The target is a bacterial DUF4160 domain-containing protein: MLILHRIDSLPNVVIIIEPSSENLTMPRVAFFFGISIYMYMDDHGIPHCHAMYGDFAGSFSLEDGEPLAGEMPPAQAKKIKIFILNNQVELLEKWHELSD

The starting nanobody, numbered sequentially along its chain: QVQLVESGGGSVQAGGSLRLSCAASGVTSYIDIMGWFRQAPGKQREFVAAIDGSGVTTYYADSVKGRFTITRDNAKNTMYLQMDSLKPEDTAVYYCNAIILDPRGRPSMYWGQGTQVTVSS

Backbone model:
């Protein structure tokens, strides 16, 4: 099932969740402006996602979009926060599905 | 061992074209994203373009939309960046990159050594 999400002023985000009979997982939930967003099965702690951009990687709270760990340039961190806040309900639903 | 090898860089005058290639070898896991970043002197490396593992979905930085086209040849594990209508502002070292997933779905990022693109006015 392909789920399309929009964020204001950003291009369409394609979220692809494909369970695999080959035990492959597609953990990437979004890509925008060179930023890759991943959510993992069996992740713990407060709801969060993992972002990668260039040489940078960091984790971000799904509750307020703020950085939790790692490093991310300020411009990209701002885009990540906007993405999280604009898609918060679906990201939190995804977190609970992956954690349960 | 994963290796990314770029080719196709060089010098052109503004308005010219170049085609970059990036060949991936030693890949035993799923390539989730392949793409290009670039770095001009004194600046942070910035995103240019990316293509997903299926070869269908493409992404571009606003500064290159309509001028650059990314494609992928899945049979050769090679991606291409066609750069048209080049501007002096496109002058940079261009780095191929890939995000490859391990069997648990954890991403790792891989980089080529970079290829110089120089656009003179």
């Amino acid at each position: 099932m392909l789920i399309l999400h929009r964020i204001d002023s950003l291009p369409n985000v394609v979220i692809i969740i494909e369970p695999s009979s080959e035990n492959l997982t597609m953990p990437r939930v979004a890509f925008f402006f060179g930023i890759s967003i991943y959510m993992y099965m069996d992740d713990h702690g407060i709801p969060h996602c993992h972002a990668m951009y260039g040489d940078f990687a960091g984790s971000f709270s799904l509750e307020d979009g703020e950085p939790l760990a790692g490093e991310m340039p300020p411009a990209q961190a701002k885009k990540i926060k906007i993405f999280i806040l604009n898609n918060q309900v679906e990201l939190l639903e995804k977190w609970h599905e992956l954690s349960d | 061992q994963v290796q990314l090898v770029e080719s196709g860089g060089g010098s052109v005058q503004a308005g010219g074209s170049l085609r970059l290639s990036c060949a991936a070898s030693g890949v035993t896991s799923y390539i989730d994203i392949m793409g290009w970043f670039r770095q001009a002197p004194g600046k942070q490396r910035e995103f240019v373009a990316a293509i997903d593992g299926s070869g269908v979905t493409t992404y571009y930085a606003d500064s290159v939309k309509g001028r650059f086209t990314i494609t992928r040849d899945n049979a050769k594990n090679t991606m291409y960046l066609q750069m048209d209508s080049l501007k002096p502002e496109d002058t940079a070292v261009y780095y191929c990159n890939a995000i490859i997933l391990d069997p648990r779905g954890r991403p790792s990022m891989y980089w080529g050594q970079g290829t110089q693109v120089t656009v003179s006015s």

All structures and outcomes here are computed, with binding predicted from a model's score rather than measured.

## Design 1

Problem: Binder R106 rests on target Y40, P107 touches target Y38, Y40 and M52, and P103 has no steady partner. What does P103→N + R106→I + P107→I do?

Solution: It is predicted to be highly damaging. No reliable binding arrangement emerges, perhaps because losing two prolines loosens CDR3.

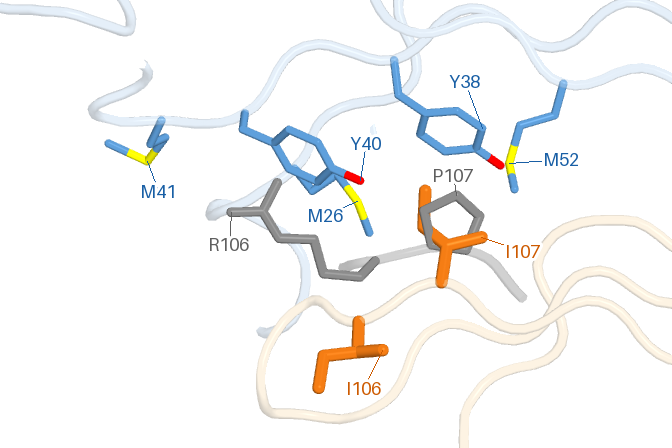
P107→I and R106→I near target Y38, Y40 and M52, with old side chains gray, new ones orange and target residues blue. In every panel, a dashed line is a polar contact in that particular model; a bond that most other predictions lack is treated as absent in the text.

## Design 2

Problem: Binder D32 forms a salt bridge with target R28 and a hydrogen bond with target Y38, while L101 touches target P27. How does D32→G + L101→F + R106→M fare?

Solution: Predicted binding is much weaker, and the complex is uncertain. Glycine cannot supply either of aspartate's bonds, a plausible cost.

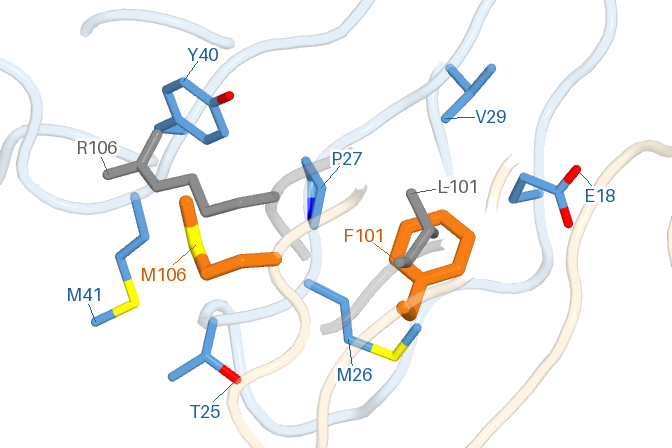
L101→F and R106→M near target M26, P27 and Y40.

## Design 3

Problem: Binder I51 and T57 in CDR2 lack steady contacts, and G105 grazes target T25, P27 and Y40. What about I51→Q + T57→S + G105→L?

Solution: This design is superior by the score and becomes the incumbent. Only L105 gains a contact, against target P27, so added hydrophobic packing is the likeliest explanation.

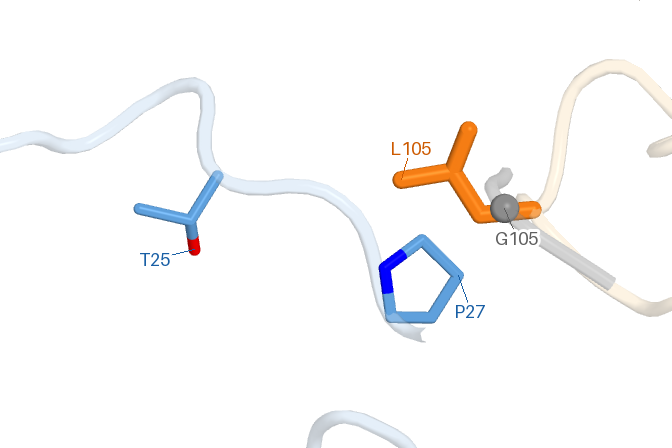
G105→L beside target T25 and P27.

## Design 4

Problem: Binder I33 lies against target R28 and F31, and M109 against target M52. What follows from I33→E + M109→R?

Solution: Predicted binding is essentially unchanged, and the incumbent stays. E33 pairs with target R28 and bonds to target S36, while R109 bonds to the target's G54 backbone. Lost packing on target M26 and P27 may offset these gains.

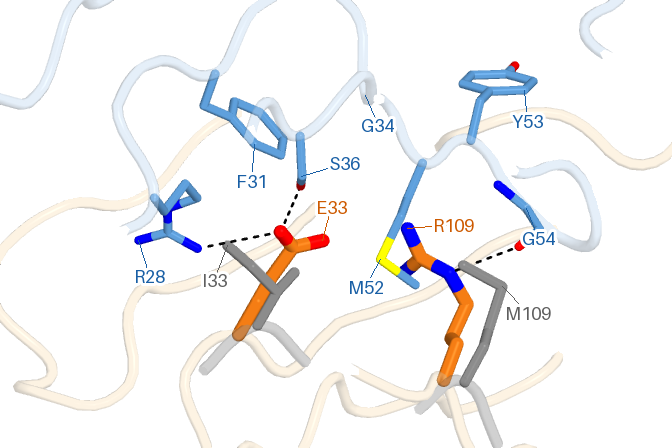
I33→E and M109→R near target R28, F31, S36 and G54.

## Design 5

Problem: Binder I33 touches target R28 and F31, and L101 touches target P27. How do their isomers, I33→L + L101→I, compare?

Solution: Predicted binding is reduced. L33 keeps both partners, but I101 and L105 lose target P27. Isoleucine branches nearer the backbone, which may fit poorly at 101.

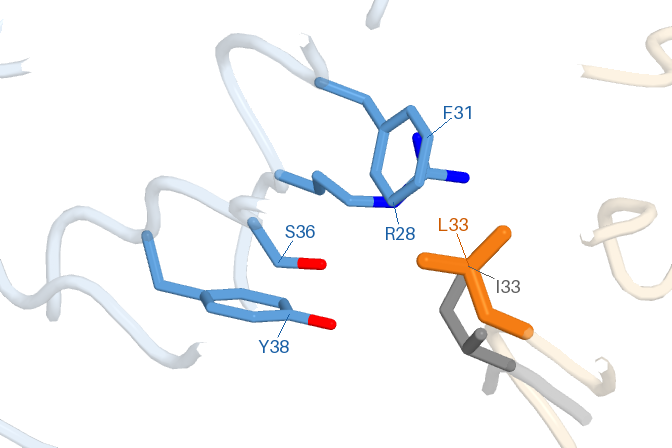
I33→L beside target R28 and F31.

## Design 6

Problem: Binder Y59 in CDR2 leans on target F31. What happens with Y59→L + L101→I?

Solution: The design is far inferior by the score. L59 reaches target N12, F31 and F32, but target P27 again loses both leucine contacts, and the binder's Y30 and P107 release target M26 and Y40, respectively. Those losses probably outweigh the gains.

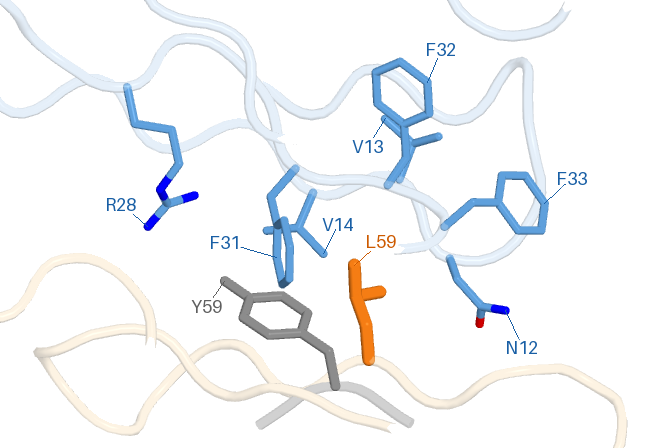
Y59→L near target N12, F31 and F32.

## Design 7

Problem: Binder I99 only brushes target S36 and Y38, whereas P107 sits against target Y38, Y40 and M52. What is the effect of I99→F + P107→I?

Solution: Predicted binding is greatly reduced. Both new residues pack against target Y38 and M52, but L105 loses target P27 and M109 loses target M52. Extra bulk may displace these neighbors.

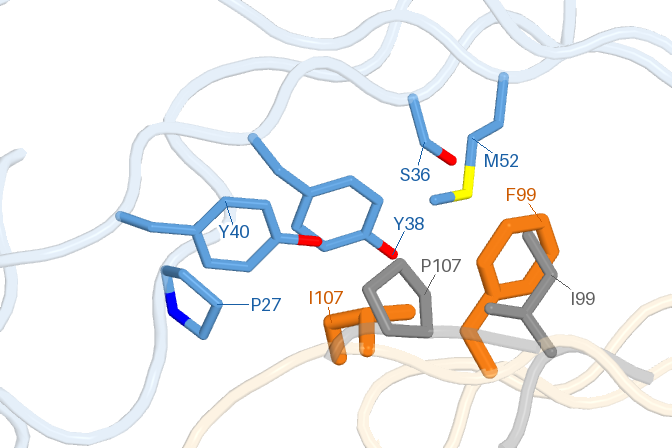
P107→I and I99→F near target Y38, Y40 and M52.

## Design 8

Problem: Binder Y30 in CDR1 contacts target M26, R106 contacts target Y40, and S57 is free. How does Y30→F + S57→G + R106→L score?

Solution: Predicted binding is far weaker. L106 still meets target Y40, but F30 leaves target M26 and the binder's L101 and L105 leave target P27. Losing hold of that loop is a likely cause.

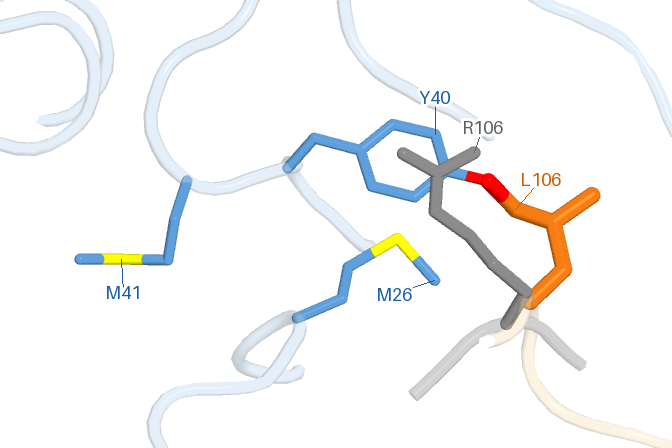
R106→L near target M26, Y40 and M41.

## Design 9

Problem: With binder Y30 on target M26 and R106 on target Y40, what does Y30→F + R106→Y bring?

Solution: The pair is predicted to be severely damaging. The binder's placement is uncertain, so contacts cannot explain why.

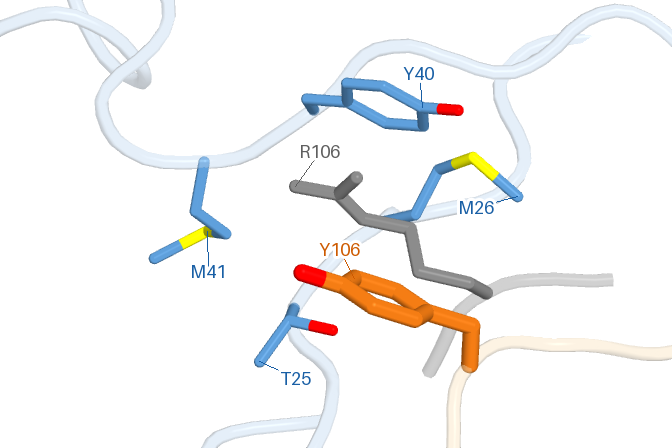
R106→Y near target Y40 and M41.

## Design 10

Problem: Binder Y30, D32 and L101 meet target M26, R28 and P27, respectively. Where does Y30→R + D32→Q + L101→D lead?

Solution: Predicted binding is sharply reduced, with no dependable complex. Neutral glutamine cannot form the salt bridge, and charges may suit the nonpolar target M26 and P27 poorly.

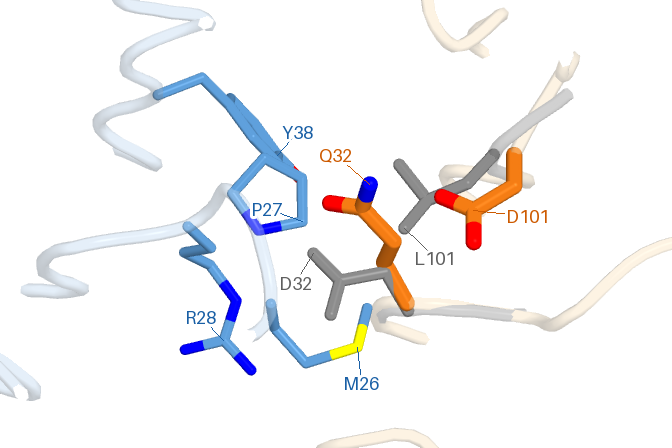
D32→Q and L101→D, overlaid on the earlier pose, near target M26, P27, R28 and Y38.

## Design 11

Problem: Binder A50 touches target F31, and R106 touches target Y40. What comes of A50→S + R106→Q?

Solution: By the score it is far inferior, and no convincing pose forms. Serine may be too polar beside target F31, or arginine's reach may be missed.

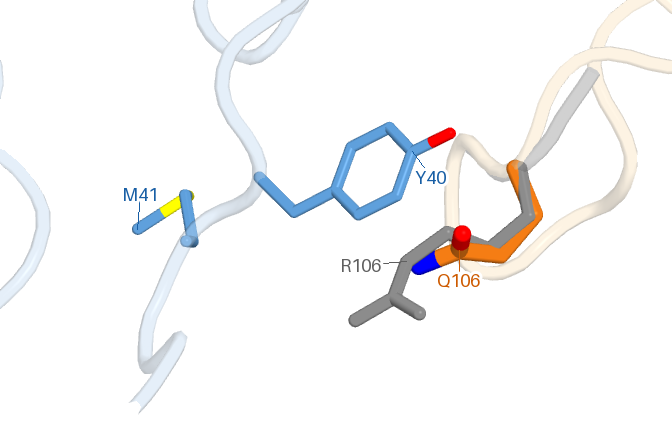
R106→Q beside target Y40 and M41.

## Design 12

Problem: Binder I33 nestles against target R28 and F31, and L101 against target P27. How does I33→Y + L101→M turn out?

Solution: Predicted binding is much weaker. The complex is unreliable, so crowding by the larger tyrosine is only a guess.

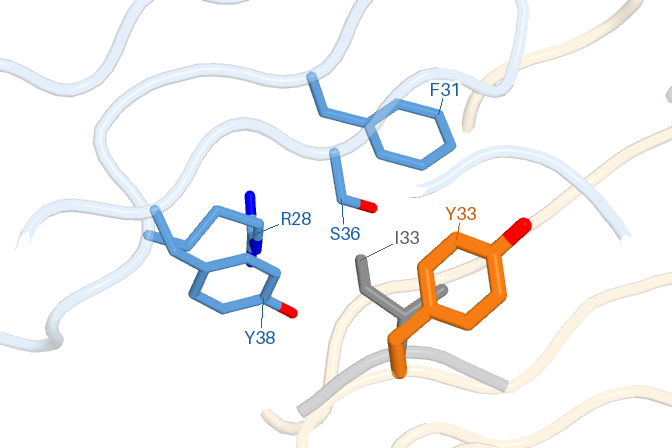
I33→Y, overlaid on the earlier pose, near target R28, F31, S36 and Y38.

## Design 13

Problem: Binder Y59 rests on target F31, and P103 has no lasting contact. What does Y59→S + P103→S do?

Solution: The pair is predicted to be advantageous, giving a new incumbent. S59 keeps target F31 and hydrogen-bonds to target N12 and the target's F33 backbone, while binder D52 gains a salt bridge to target R28. S103 remains free, so the polar bonds probably explain the gain.

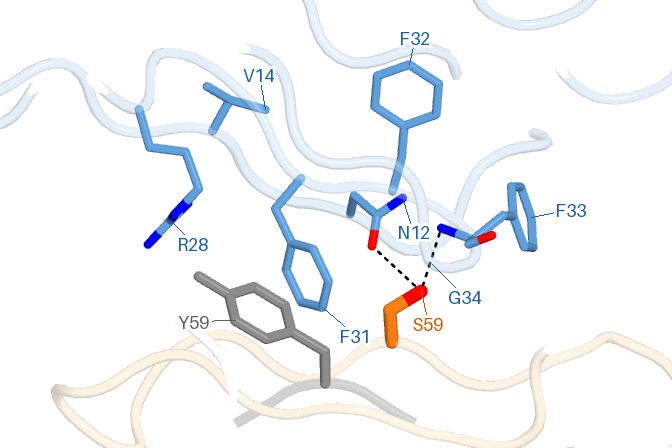
Y59→S near target N12, F31 and F33.

## Design 14

Problem: Binder S29 has no steady partner, and M109 now lies on target M52 and G54. What about S29→G + M109→R?

Solution: Predicted binding is improved, and this becomes the incumbent. R109 packs against target M52 and D55 and hydrogen-bonds to the target backbone at G54, D55 and F56. Arginine's long stem and multiple donors seem to suit this turn, though G29, without contacts, may also contribute.

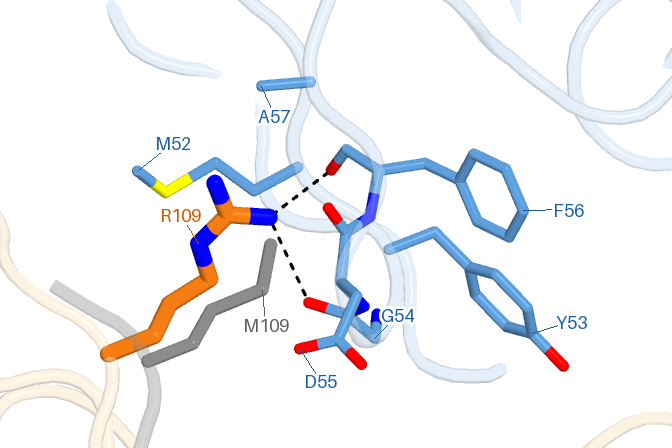
M109→R near target M52, G54, D55 and F56.

## Design 15

Problem: Binder S57 now touches target V14, and P107 still spans target Y38, Y40 and M52. How does S57→A + P107→I compare?

Solution: It is predicted to be very damaging. A57 leaves target V14, and both I107 and R106 lose target Y40. Proline may hold CDR3 in a favorable shape.

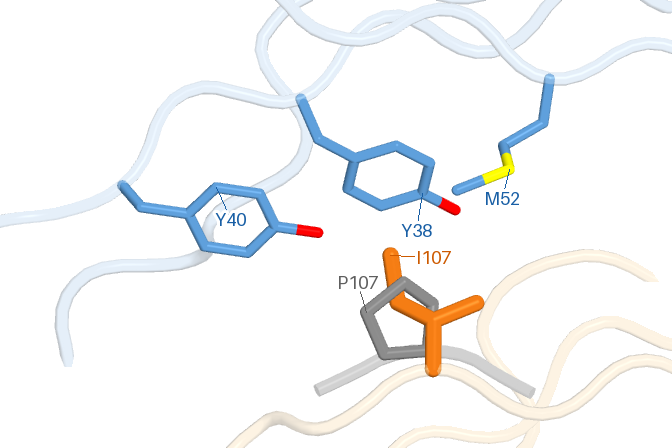
P107→I beside target Y38, Y40 and M52.

## Design 16

Problem: Binder Y30 covers target M26, while I99 skims target S36, Y38 and M52. What results from Y30→S + I99→D?

Solution: Predicted binding is weaker. D99 remains peripheral, target M26 loses its packing from positions 30 and 101, and binder D52 loses its salt bridge. Serine is probably too short to replace the ring.

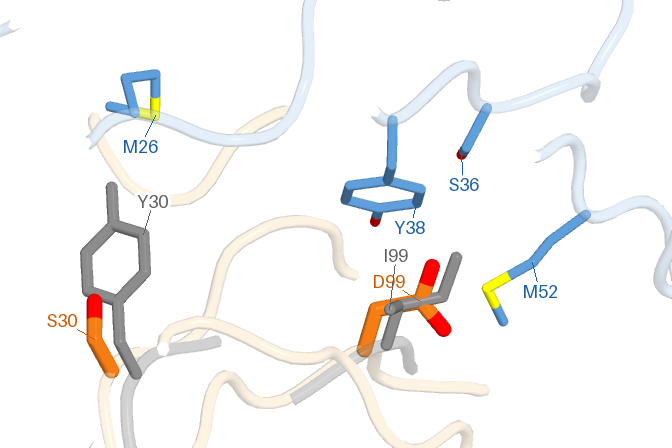
I99→D and Y30→S near target M26, S36, Y38 and M52.

## Design 17

Problem: Binder S57 touches target V14, L101 touches target M26 and P27, and R109 bonds to the target backbone around D55. How does S57→I + L101→M + R109→E fare?

Solution: The design is far inferior by the score. I57 adds packing, but M101 shifts to target Y38. E109 loses the backbone bonds and sits near the negative target D55, where repulsion is likely.

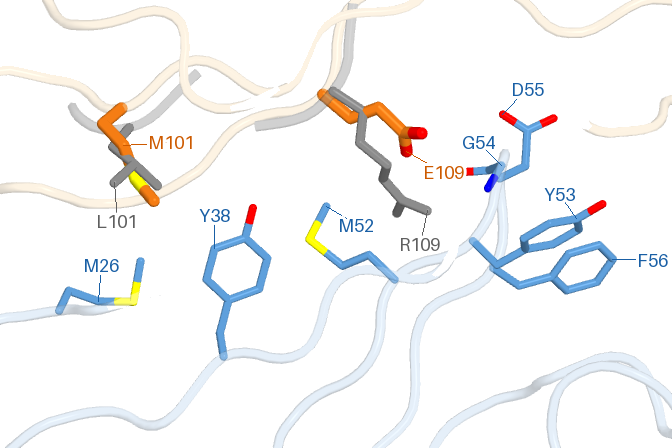
R109→E and L101→M near target M26, Y38 and D55.

## What the target wants

The overall best is design 14, far superior to the start by the score: QVQLVESGGGSVQAGGSLRLSCAASGVTGYIDIMGWFRQAPGKQREFVAAQDGSGVSTSYADSVKGRFTITRDNAKNTMYLQMDSLKPEDTAVYYCNAIILDSRLRPSRYWGQGTQVTVSS

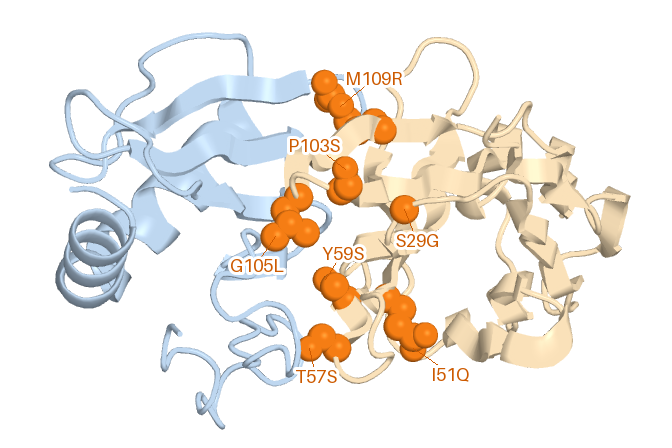
The final complex, target pale blue and binder pale orange, with side chains that differ from the start as orange spheres.

It carries S29→G + I51→Q + T57→S + Y59→S + P103→S + G105→L + M109→R. Because every design combines swaps, individual preferences are inferences.

The predictions favor nonpolar cover for target M26 and P27 from binder Y30, L101 and L105, and acidic D32 and D52 beside target R28. Around target F31, they favor compact I33 and A50, with a small hydrogen-bonding serine at 59. Binder R106 and P107 hold target Y40, and arginine at 109 suits the target backbone from G54 to F56. Framework F37, F47 and W111, never varied, pack around target Y53, G54 and D55.

The predictions disfavor every tested design that replaces binder Y30, D32, L101, R106 or P107. They also argue against an acid near target D55, and against extra packing that costs the hold on target M26, P27 or Y40.